Reshaping an antibody interface against a bacterial cupin

The starting design was an antibody Fv that sat mostly against the loops of a bacterial ChrR-like cupin domain-containing protein. The structures and outcomes described here are all model predictions, and none was checked by experiment.

Target sequence: MKEGWFVGDFEPTAYRTPAAEVCFKHHAKGEAWATHYHAMATEINLVVRGTMRANGQEFREGDIFVVDPGEVIAPEFLSDCELVVVKVPSLPGDKYPA

Starting heavy chain (HC) and light chain (LC) variable domains: VH: QVQLVESGPGLVQPSQSLSITCTVSGFELAKAIIHWVRQSPGKGLEWLGVIYVGGYIEYNAAFISRLSITKDNSKSQVFFKMNSLQPNDTAVYYCDRVGLGPVRDVYWGQGTLVTVSA VL: DVLMTQSPLSLPVSLGDQASISCRSSQTVEDEDGVNYLEWYLQKPGQSPKLLIYKASLHTYGVPDRFSGSGSGTDFTLKISRVEAEDLGVYYCFQALHLPYTFGGGTKLEIK

In silico complex, binder last:
Amino acid sequence: MKEGWFVGDFEPTAYRTPAAEVCFKHHAKGEAWATHYHAMATEINLVVRGTMRANGQEFREGDIFVVDPGEVIAPEFLSDCELVVVKVPSLPGDKYPA
Amino acid sequence: QVQLVESGPGLVQPSQSLSITCTVSGFELAKAIIHWVRQSPGKGLEWLGVIYVGGYIEYNAAFISRLSITKDNSKSQVFFKMNSLQPNDTAVYYCDRVGLGPVRDVYWGQGTLVTVSA
Amino acid sequence: DVLMTQSPLSLPVSLGDQASISCRSSQTVEDEDGVNYLEWYLQKPGQSPKLLIYKASLHTYGVPDRFSGSGSGTDFTLKISRVEAEDLGVYYCFQALHLPYTFGGGTKLEIK
């Protein structure tokens, strides 16, 4: 499992596919998250636990938000958070500094 | 093709405000990320802030109390305003453009020298 | 702030020499996905900086193969396999993981 990523077009993985990448991530309250963008993949975030803010909007447990290709996000973790992240398609390396 | 031109006052008196306009061409400002950086002999290159595609802004915390970045996509212009200048703010001020493609592409303007008189 | 320390500060070379420039960060610039937010810029005399390398090792458009970047985490190296006159100038490393983003102090590549 690569950095919490358990589905995608890479090794090791629980299921290899070019169709999507999936990971489970943990973020501590106040953790700095690199401001970044994806050039080609759509990123879908499910907040499993906690409360966060992204680009001025607050998201809580059960909320889903989508980051389009080329869209930049600036996350702020208001509590410890757990997220499921899905990227469609699976393009390892499709993450860039903003 | 890509071009950024910084236009500033040249000379600023202490405690006055600095306004610089970055005028861009060869790309759509609405689809670009614009950073501001300055360069001085004493401090080298310093990142000052960024305005993102959707207008969201991040500032260097050391400057946030006196710095404002805005843009007008229809005019292809980004505006940099910094208050309360002092002699140690003397520097060349740059805007740079980051594209959103799968190869990182960063293009800097030529910069504008701002001198704060002693 | 993340301190970016370059060495050497000045690197005198003859044309055709191999050159190696080091950059060390005070905190990791590798994110939880393994992406290194480390860039190399070249500033030639009288010009603004130009990007050469991003993500520690990838070339932007138009960068010759004689440039190679390596490293991860806190230790990074830029190598030039055969220095040409157009390569002379000041090289800066830059991190874009931690706000505020920070540059190294520069390494001047110059003729002996």

Numbering runs sequentially along each chain, and residues marked HC or LC belong to the antibody. CDR-H2 lay against target Thr35, Val72 and Ala74, while CDR-H3 reached target Tyr37 and the tail from Tyr96 to Ala98. Acidic residues in CDR-L1 paired with target Lys25 and Lys95. Each mutant was built on and compared with the template, the best design up to that point.

Mutating HC Tyr52 to Arg made no appreciable predicted difference. This CDR-H2 ring had rested against target Thr35, Val72 and Ala98, and arginine reached the same residues, presumably using its long aliphatic stem. Nearby, HC His35 lost its hydrogen bond to the target Ala98 backbone and HC Tyr56 left target Ala74, while LC Glu32 gained contact with target Trp33. The template was unchanged.

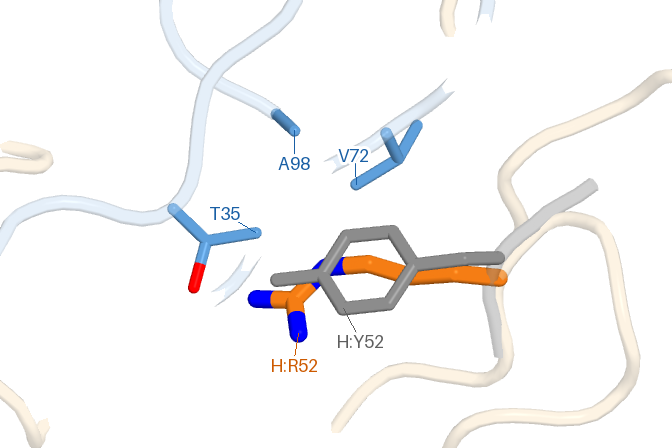
HC Tyr52 (old side chain, gray) to Arg (new, orange), with target Thr35, Val72 and Ala98 in blue. In every panel, a dashed line is a polar contact in that particular model; some don't hold up in repeat predictions, and the text doesn't count them.

LC Tyr37 to Phe, in CDR-L1, also came out about even in the calculation and was not kept. Tyrosine had touched target Ala34 and Pro97, whereas phenylalanine touched target His36 and Pro97. Aromatic faces stack well against proline, and the hydroxyl appeared dispensable.

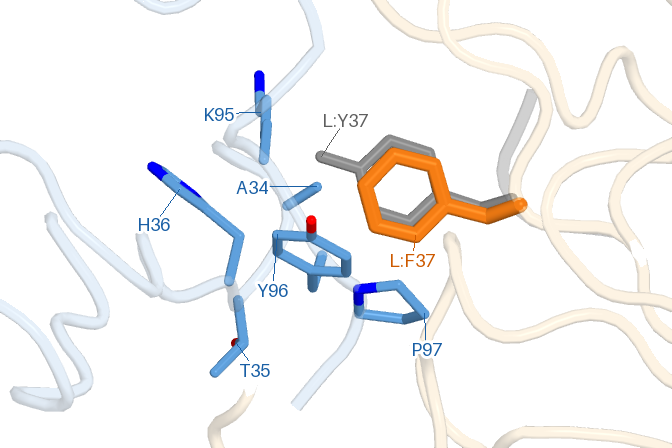
LC Tyr37 to Phe near target Ala34, His36 and Pro97.

Combining HC Tyr52 to Arg with HC Gly101 to His gave a predicted loss. Arginine now held only target Thr35. In CDR-H3, the glycine backbone had hydrogen-bonded to target Tyr37, but histidine merely grazed that residue, Ala39 and Tyr96. Since the arginine alone had been neutral on this template, suspicion fell on the histidine or the pairing: a side chain here may have kept the loop from approaching closely.

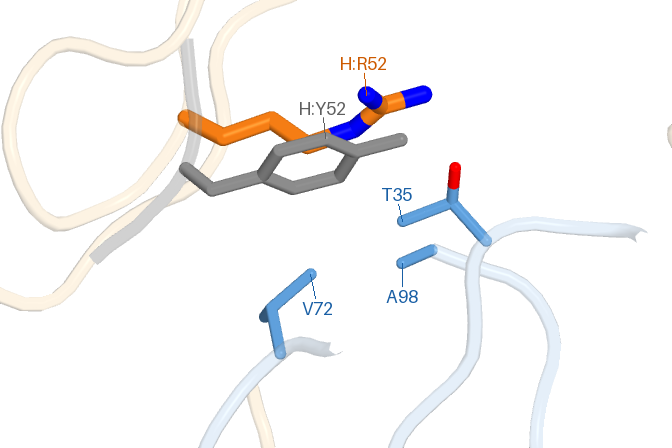
HC Tyr52 to Arg in the double mutant, with target Thr35, Val72 and Ala98.

HC Ile33 to Ser was favored by the calculation and became the template. The CDR-H1 isoleucine had leaned on target Val72 and Ala98. Serine only brushed Val72, and HC Val53 picked up contact with that residue. Losing hydrophobic contact usually costs something, so the branched isoleucine may have been crowding this spot.

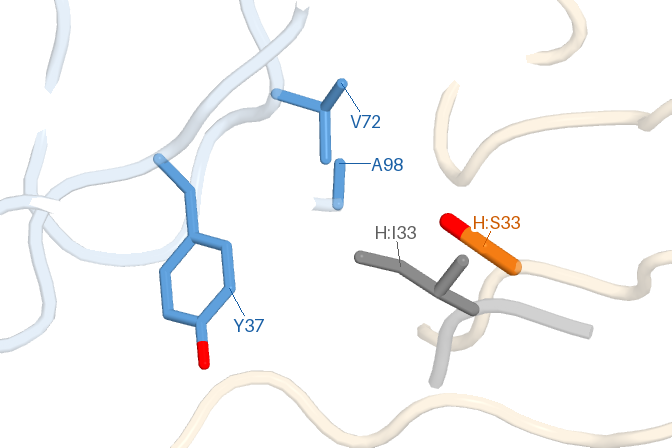
HC Ile33 to Ser beside target Tyr37, Val72 and Ala98.

On this new template, HC Tyr52 to Arg was predicted to diminish binding. Arginine retained target Thr35 and Ala98 and added a hydrogen bond to the Ala98 backbone, but it let go of Val72. With the neighboring isoleucine gone, the ring's coverage of this largely nonpolar patch may have mattered more.

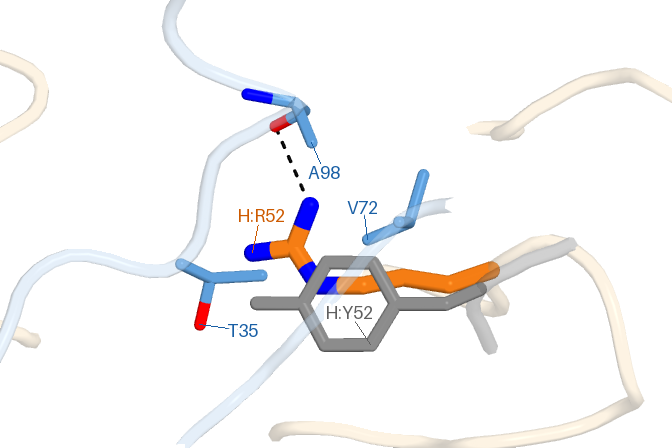
HC Tyr52 to Arg with target Thr35, Val72 and Ala98.

Shrinking LC Tyr37 to Ser was expected to hurt. Serine lost target Ala34 and scarcely reached Pro97. Other contacts rearranged: LC Ala96 and LC Tyr101 moved onto those residues, while LC Val35, LC Tyr54 and LC Leu97 lost their own partners. Given that phenylalanine had been tolerated, the ring seemed to be the useful part of this tyrosine.

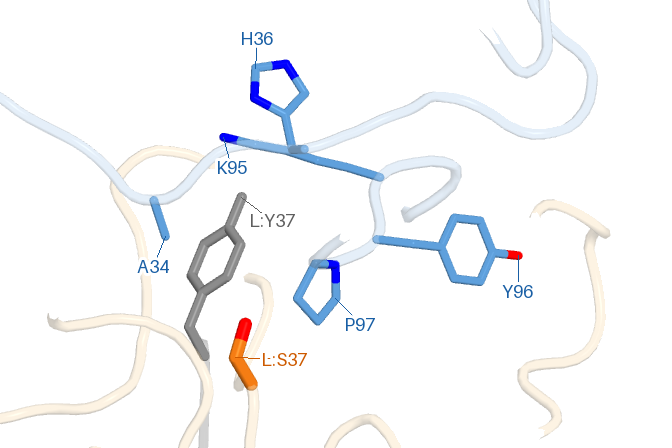
LC Tyr37 to Ser near target Ala34, His36 and Pro97.

The calculation disfavored HC Leu100 to Trp. This CDR-H3 leucine lay against target Tyr37 and Gly70, and tryptophan preserved those contacts while extending to Pro69. The contacts did not explain the loss, although a bulky indole may have been harder to accommodate.

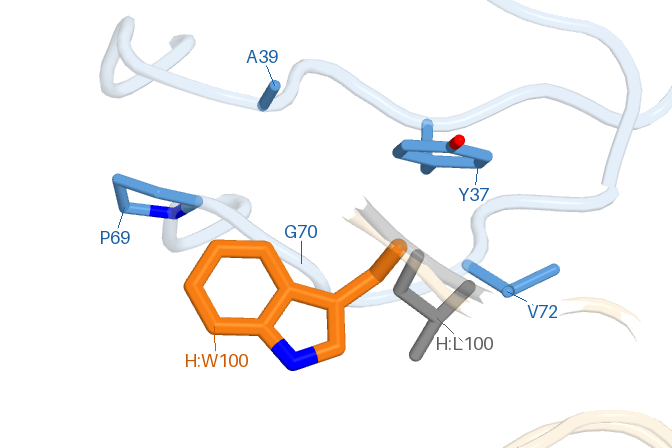
HC Leu100 to Trp by target Tyr37, Pro69 and Gly70.

A double charge reversal, LC Asp33 to Lys with LC Lys55 to Asp, produced a large predicted loss. The aspartate had formed salt bridges with target Lys25 and Lys95, besides touching and hydrogen-bonding to Trp5. The CDR-L2 lysine had hydrogen-bonded to the backbone of target Gly93 and Lys95 and lain along Tyr96. The mutant could not be placed reliably on the target. Lysine facing lysines and aspartate facing backbone carbonyls would both be poor matches, but their effects could not be separated.

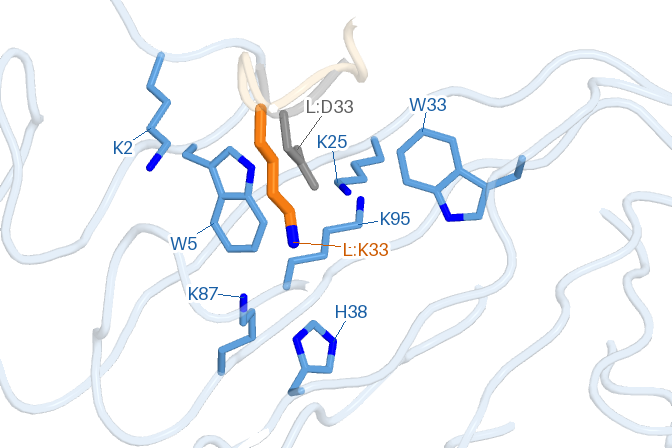
LC Asp33 to Lys, laid onto the template's pose, near target Trp5, Lys25 and Lys95.

HC Gly99 to Ser together with HC Arg104 to Gly was strongly disfavored. In the template, the glycine sat just within reach of target Tyr37, and the arginine lay against target Pro97 and hydrogen-bonded to its backbone. Again, no trustworthy binding geometry emerged. Removing the arginine's grip, altering the flexibility of CDR-H3, or both could have been responsible.

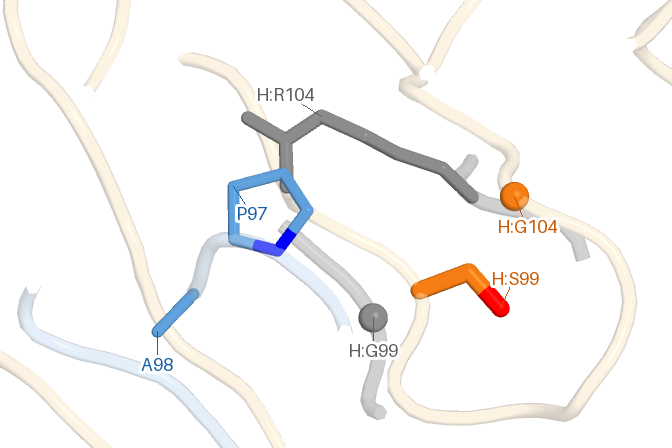
HC Arg104 to Gly and HC Gly99 to Ser, with target Pro97 and Ala98.

LC Asp33 to Glu was predicted to diminish binding. Although the charge was the same, glutamate gave up target Trp5, Lys25 and Lys95, pairing instead with target Lys87 and landing close to the negatively charged Glu21. LC Val35, LC Tyr54 and LC Leu97 also lost contacts. The site apparently needed the shorter reach of aspartate as well as its charge.

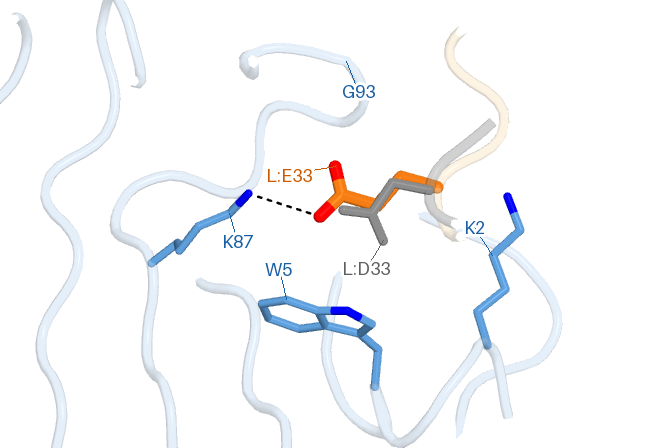
LC Asp33 to Glu, with the old binder laid onto the new pose, near target Trp5 and Lys87.

With LC Ala96 to Asn came a predicted gain, and this mutant became the template. The CDR-L3 alanine had been almost out of range of target Ala34 and Pro97, whereas asparagine fitted against Pro97. No new hydrogen bond appeared, so the benefit probably came from filling a small gap.

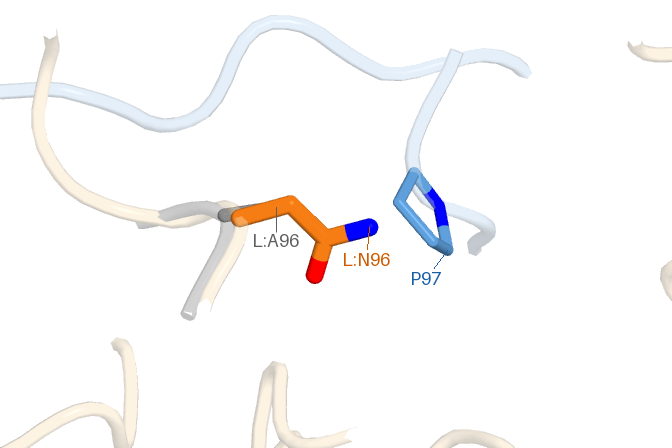
LC Ala96 to Asn beside target Pro97.

HC Tyr52 to Arg, now alongside HC Ser33 and LC Asn96, was expected to hurt badly. Arginine kept target Thr35 and Val72 but lost Ala98, a change that seemed too small to explain the penalty fully. The same mutation had gone from neutral to very costly as its surroundings changed.

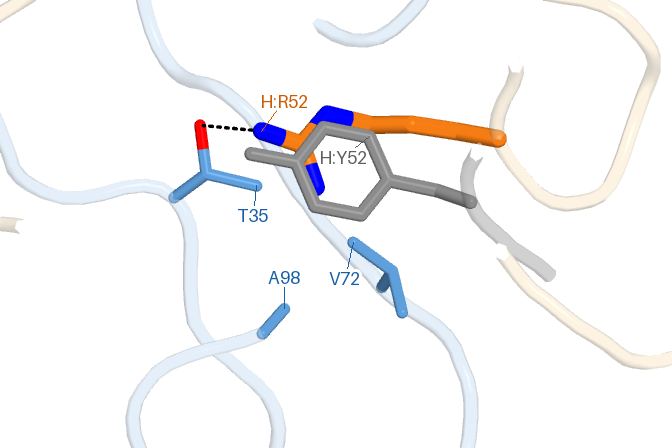
HC Tyr52 to Arg on the LC Asn96 template, with target Thr35, Val72 and Ala98.

Pairing HC Tyr52 to Arg with HC Val103 to Gly was disfavored by the calculation. Arginine touched target Thr35 and Ala98, hydrogen-bonding to the latter's backbone, but missed Val72. In CDR-H3, valine had made only glancing contact with target Tyr96, whereas glycine formed a backbone hydrogen bond to it, replacing the one from HC Pro102. The loss was milder than with arginine alone, suggesting that the glycine offset some of it.

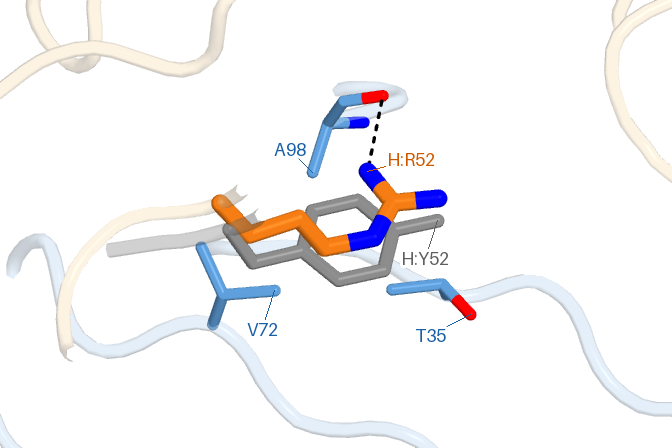
HC Tyr52 to Arg in the mutant also carrying HC Gly103, with target Thr35, Val72 and Ala98.

HC Val103 to Gly combined with LC Glu32 to Gly was predicted to boost binding, and both were carried forward. HC Gly103 again took over the hydrogen bond to target Tyr96. The glutamate had touched target Trp33 and paired with Lys25, but it also sat near the like-charged Glu31. Glycine gave up the attraction and the repulsion together, while LC Asp33 and LC Leu97 settled against target Trp33, and LC Leu97 also reached Ala32. Charge relief and closer loop fit were both plausible causes, since neither mutation was tried alone.

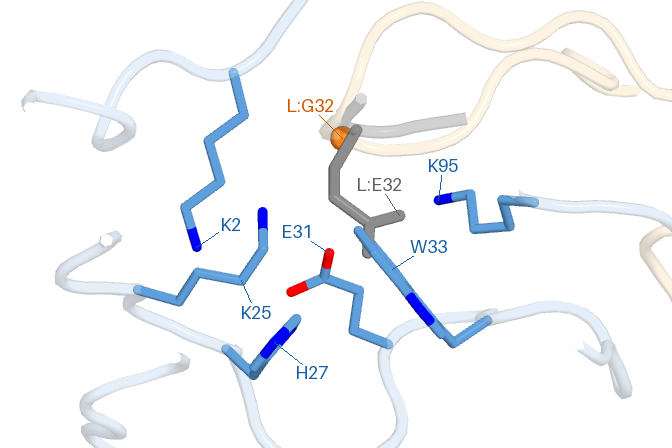
LC Glu32 to Gly near target Lys25, Glu31 and Trp33.

A large predicted loss followed HC Val53 to Tyr with LC Tyr37 to Pro. The new CDR-H2 tyrosine met target Glu71 instead of Val72, and the proline retained only faint contact with target Ala34 and Pro97. Losing the LC ring echoed the serine mutant, and proline may also have strained CDR-L1, but either mutation could have contributed.

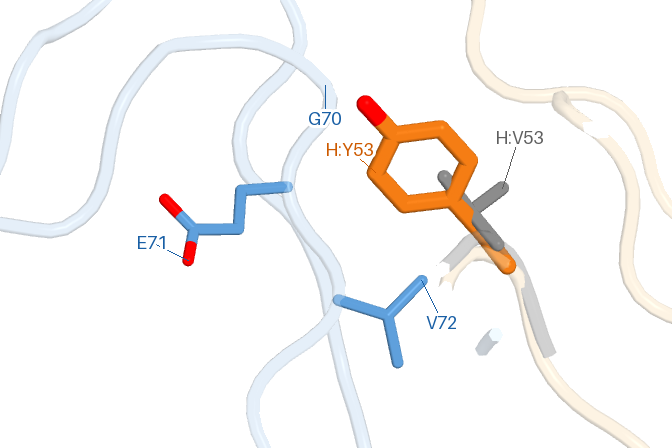
HC Val53 to Tyr with target Gly70, Glu71 and Val72.

HC Ser33 to Gly left the prediction essentially level, so serine stayed. Serine had only skimmed target Val72 and Ala98, glycine made no consistent contact, and HC Val53 slipped off Val72. This suggested that serine's earlier advantage came from removing isoleucine's bulk, more than from its hydroxyl or the HC Val53 contact.

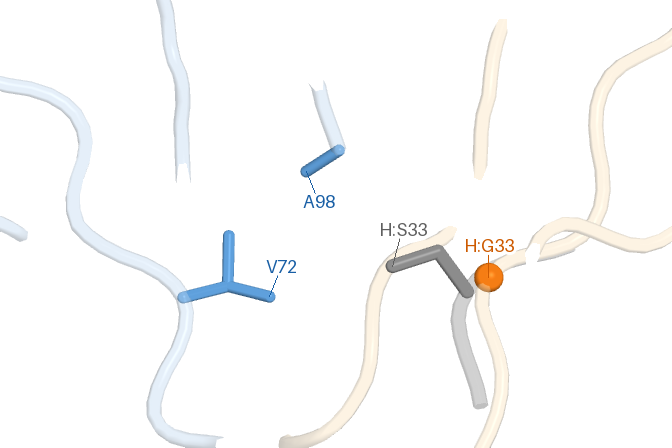
HC Ser33 to Gly near target Val72 and Ala98.

The best design overall carried HC Ile33 to Ser, HC Val103 to Gly, LC Glu32 to Gly and LC Ala96 to Asn. It showed a large predicted gain over the start, with a confidently modelled interface.

Final sequences: VH: QVQLVESGPGLVQPSQSLSITCTVSGFELAKASIHWVRQSPGKGLEWLGVIYVGGYIEYNAAFISRLSITKDNSKSQVFFKMNSLQPNDTAVYYCDRVGLGPGRDVYWGQGTLVTVSA VL: DVLMTQSPLSLPVSLGDQASISCRSSQTVEDGDGVNYLEWYLQKPGQSPKLLIYKASLHTYGVPDRFSGSGSGTDFTLKISRVEAEDLGVYYCFQNLHLPYTFGGGTKLEIK

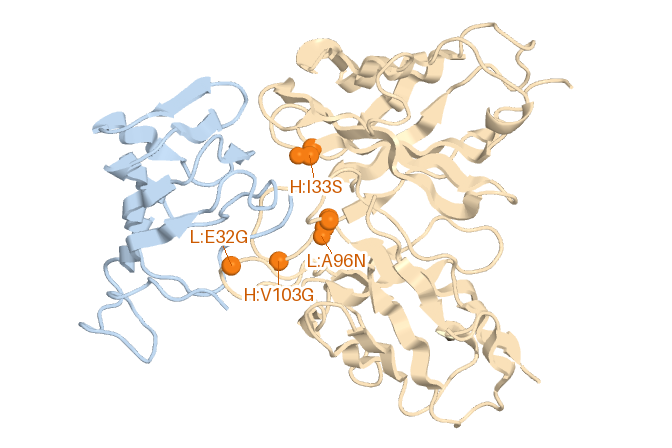
The final complex, with the target in pale blue, the antibody in pale orange and the mutated side chains as orange spheres.

For this target, the predictions favored a close fit around the tail from Lys95 to Ala98. Target Pro97 was best served by an aromatic ring at LC position 37 and asparagine at LC position 96, with HC Arg104 alongside. LC Lys55 and HC His35 supplied hydrogen bonds to the tail's backbone. The patch at target Thr35, Val72 and Ala98 suited HC Tyr52, with serine or glycine beside it at HC position 33. CDR-H3 did best with leucine at position 100 and glycines at 99, 101 and 103, whose backbones reached target Tyr37 and Tyr96. Target Lys25 and Lys95 called for the short acid LC Asp33, and the best design had no acid at LC position 32, near target Glu31.

The calculations argued against arginine at HC position 52 once its neighbor was small, added bulk in CDR-H3, a longer acid at LC position 33 and removal of the LC Tyr37 ring. They also strongly disfavored reversing the LC Asp33 and LC Lys55 charges together, or changing HC Gly99 and HC Arg104 together. Extra contacts were no guarantee of a predicted gain, and several favored mutations made a side chain smaller.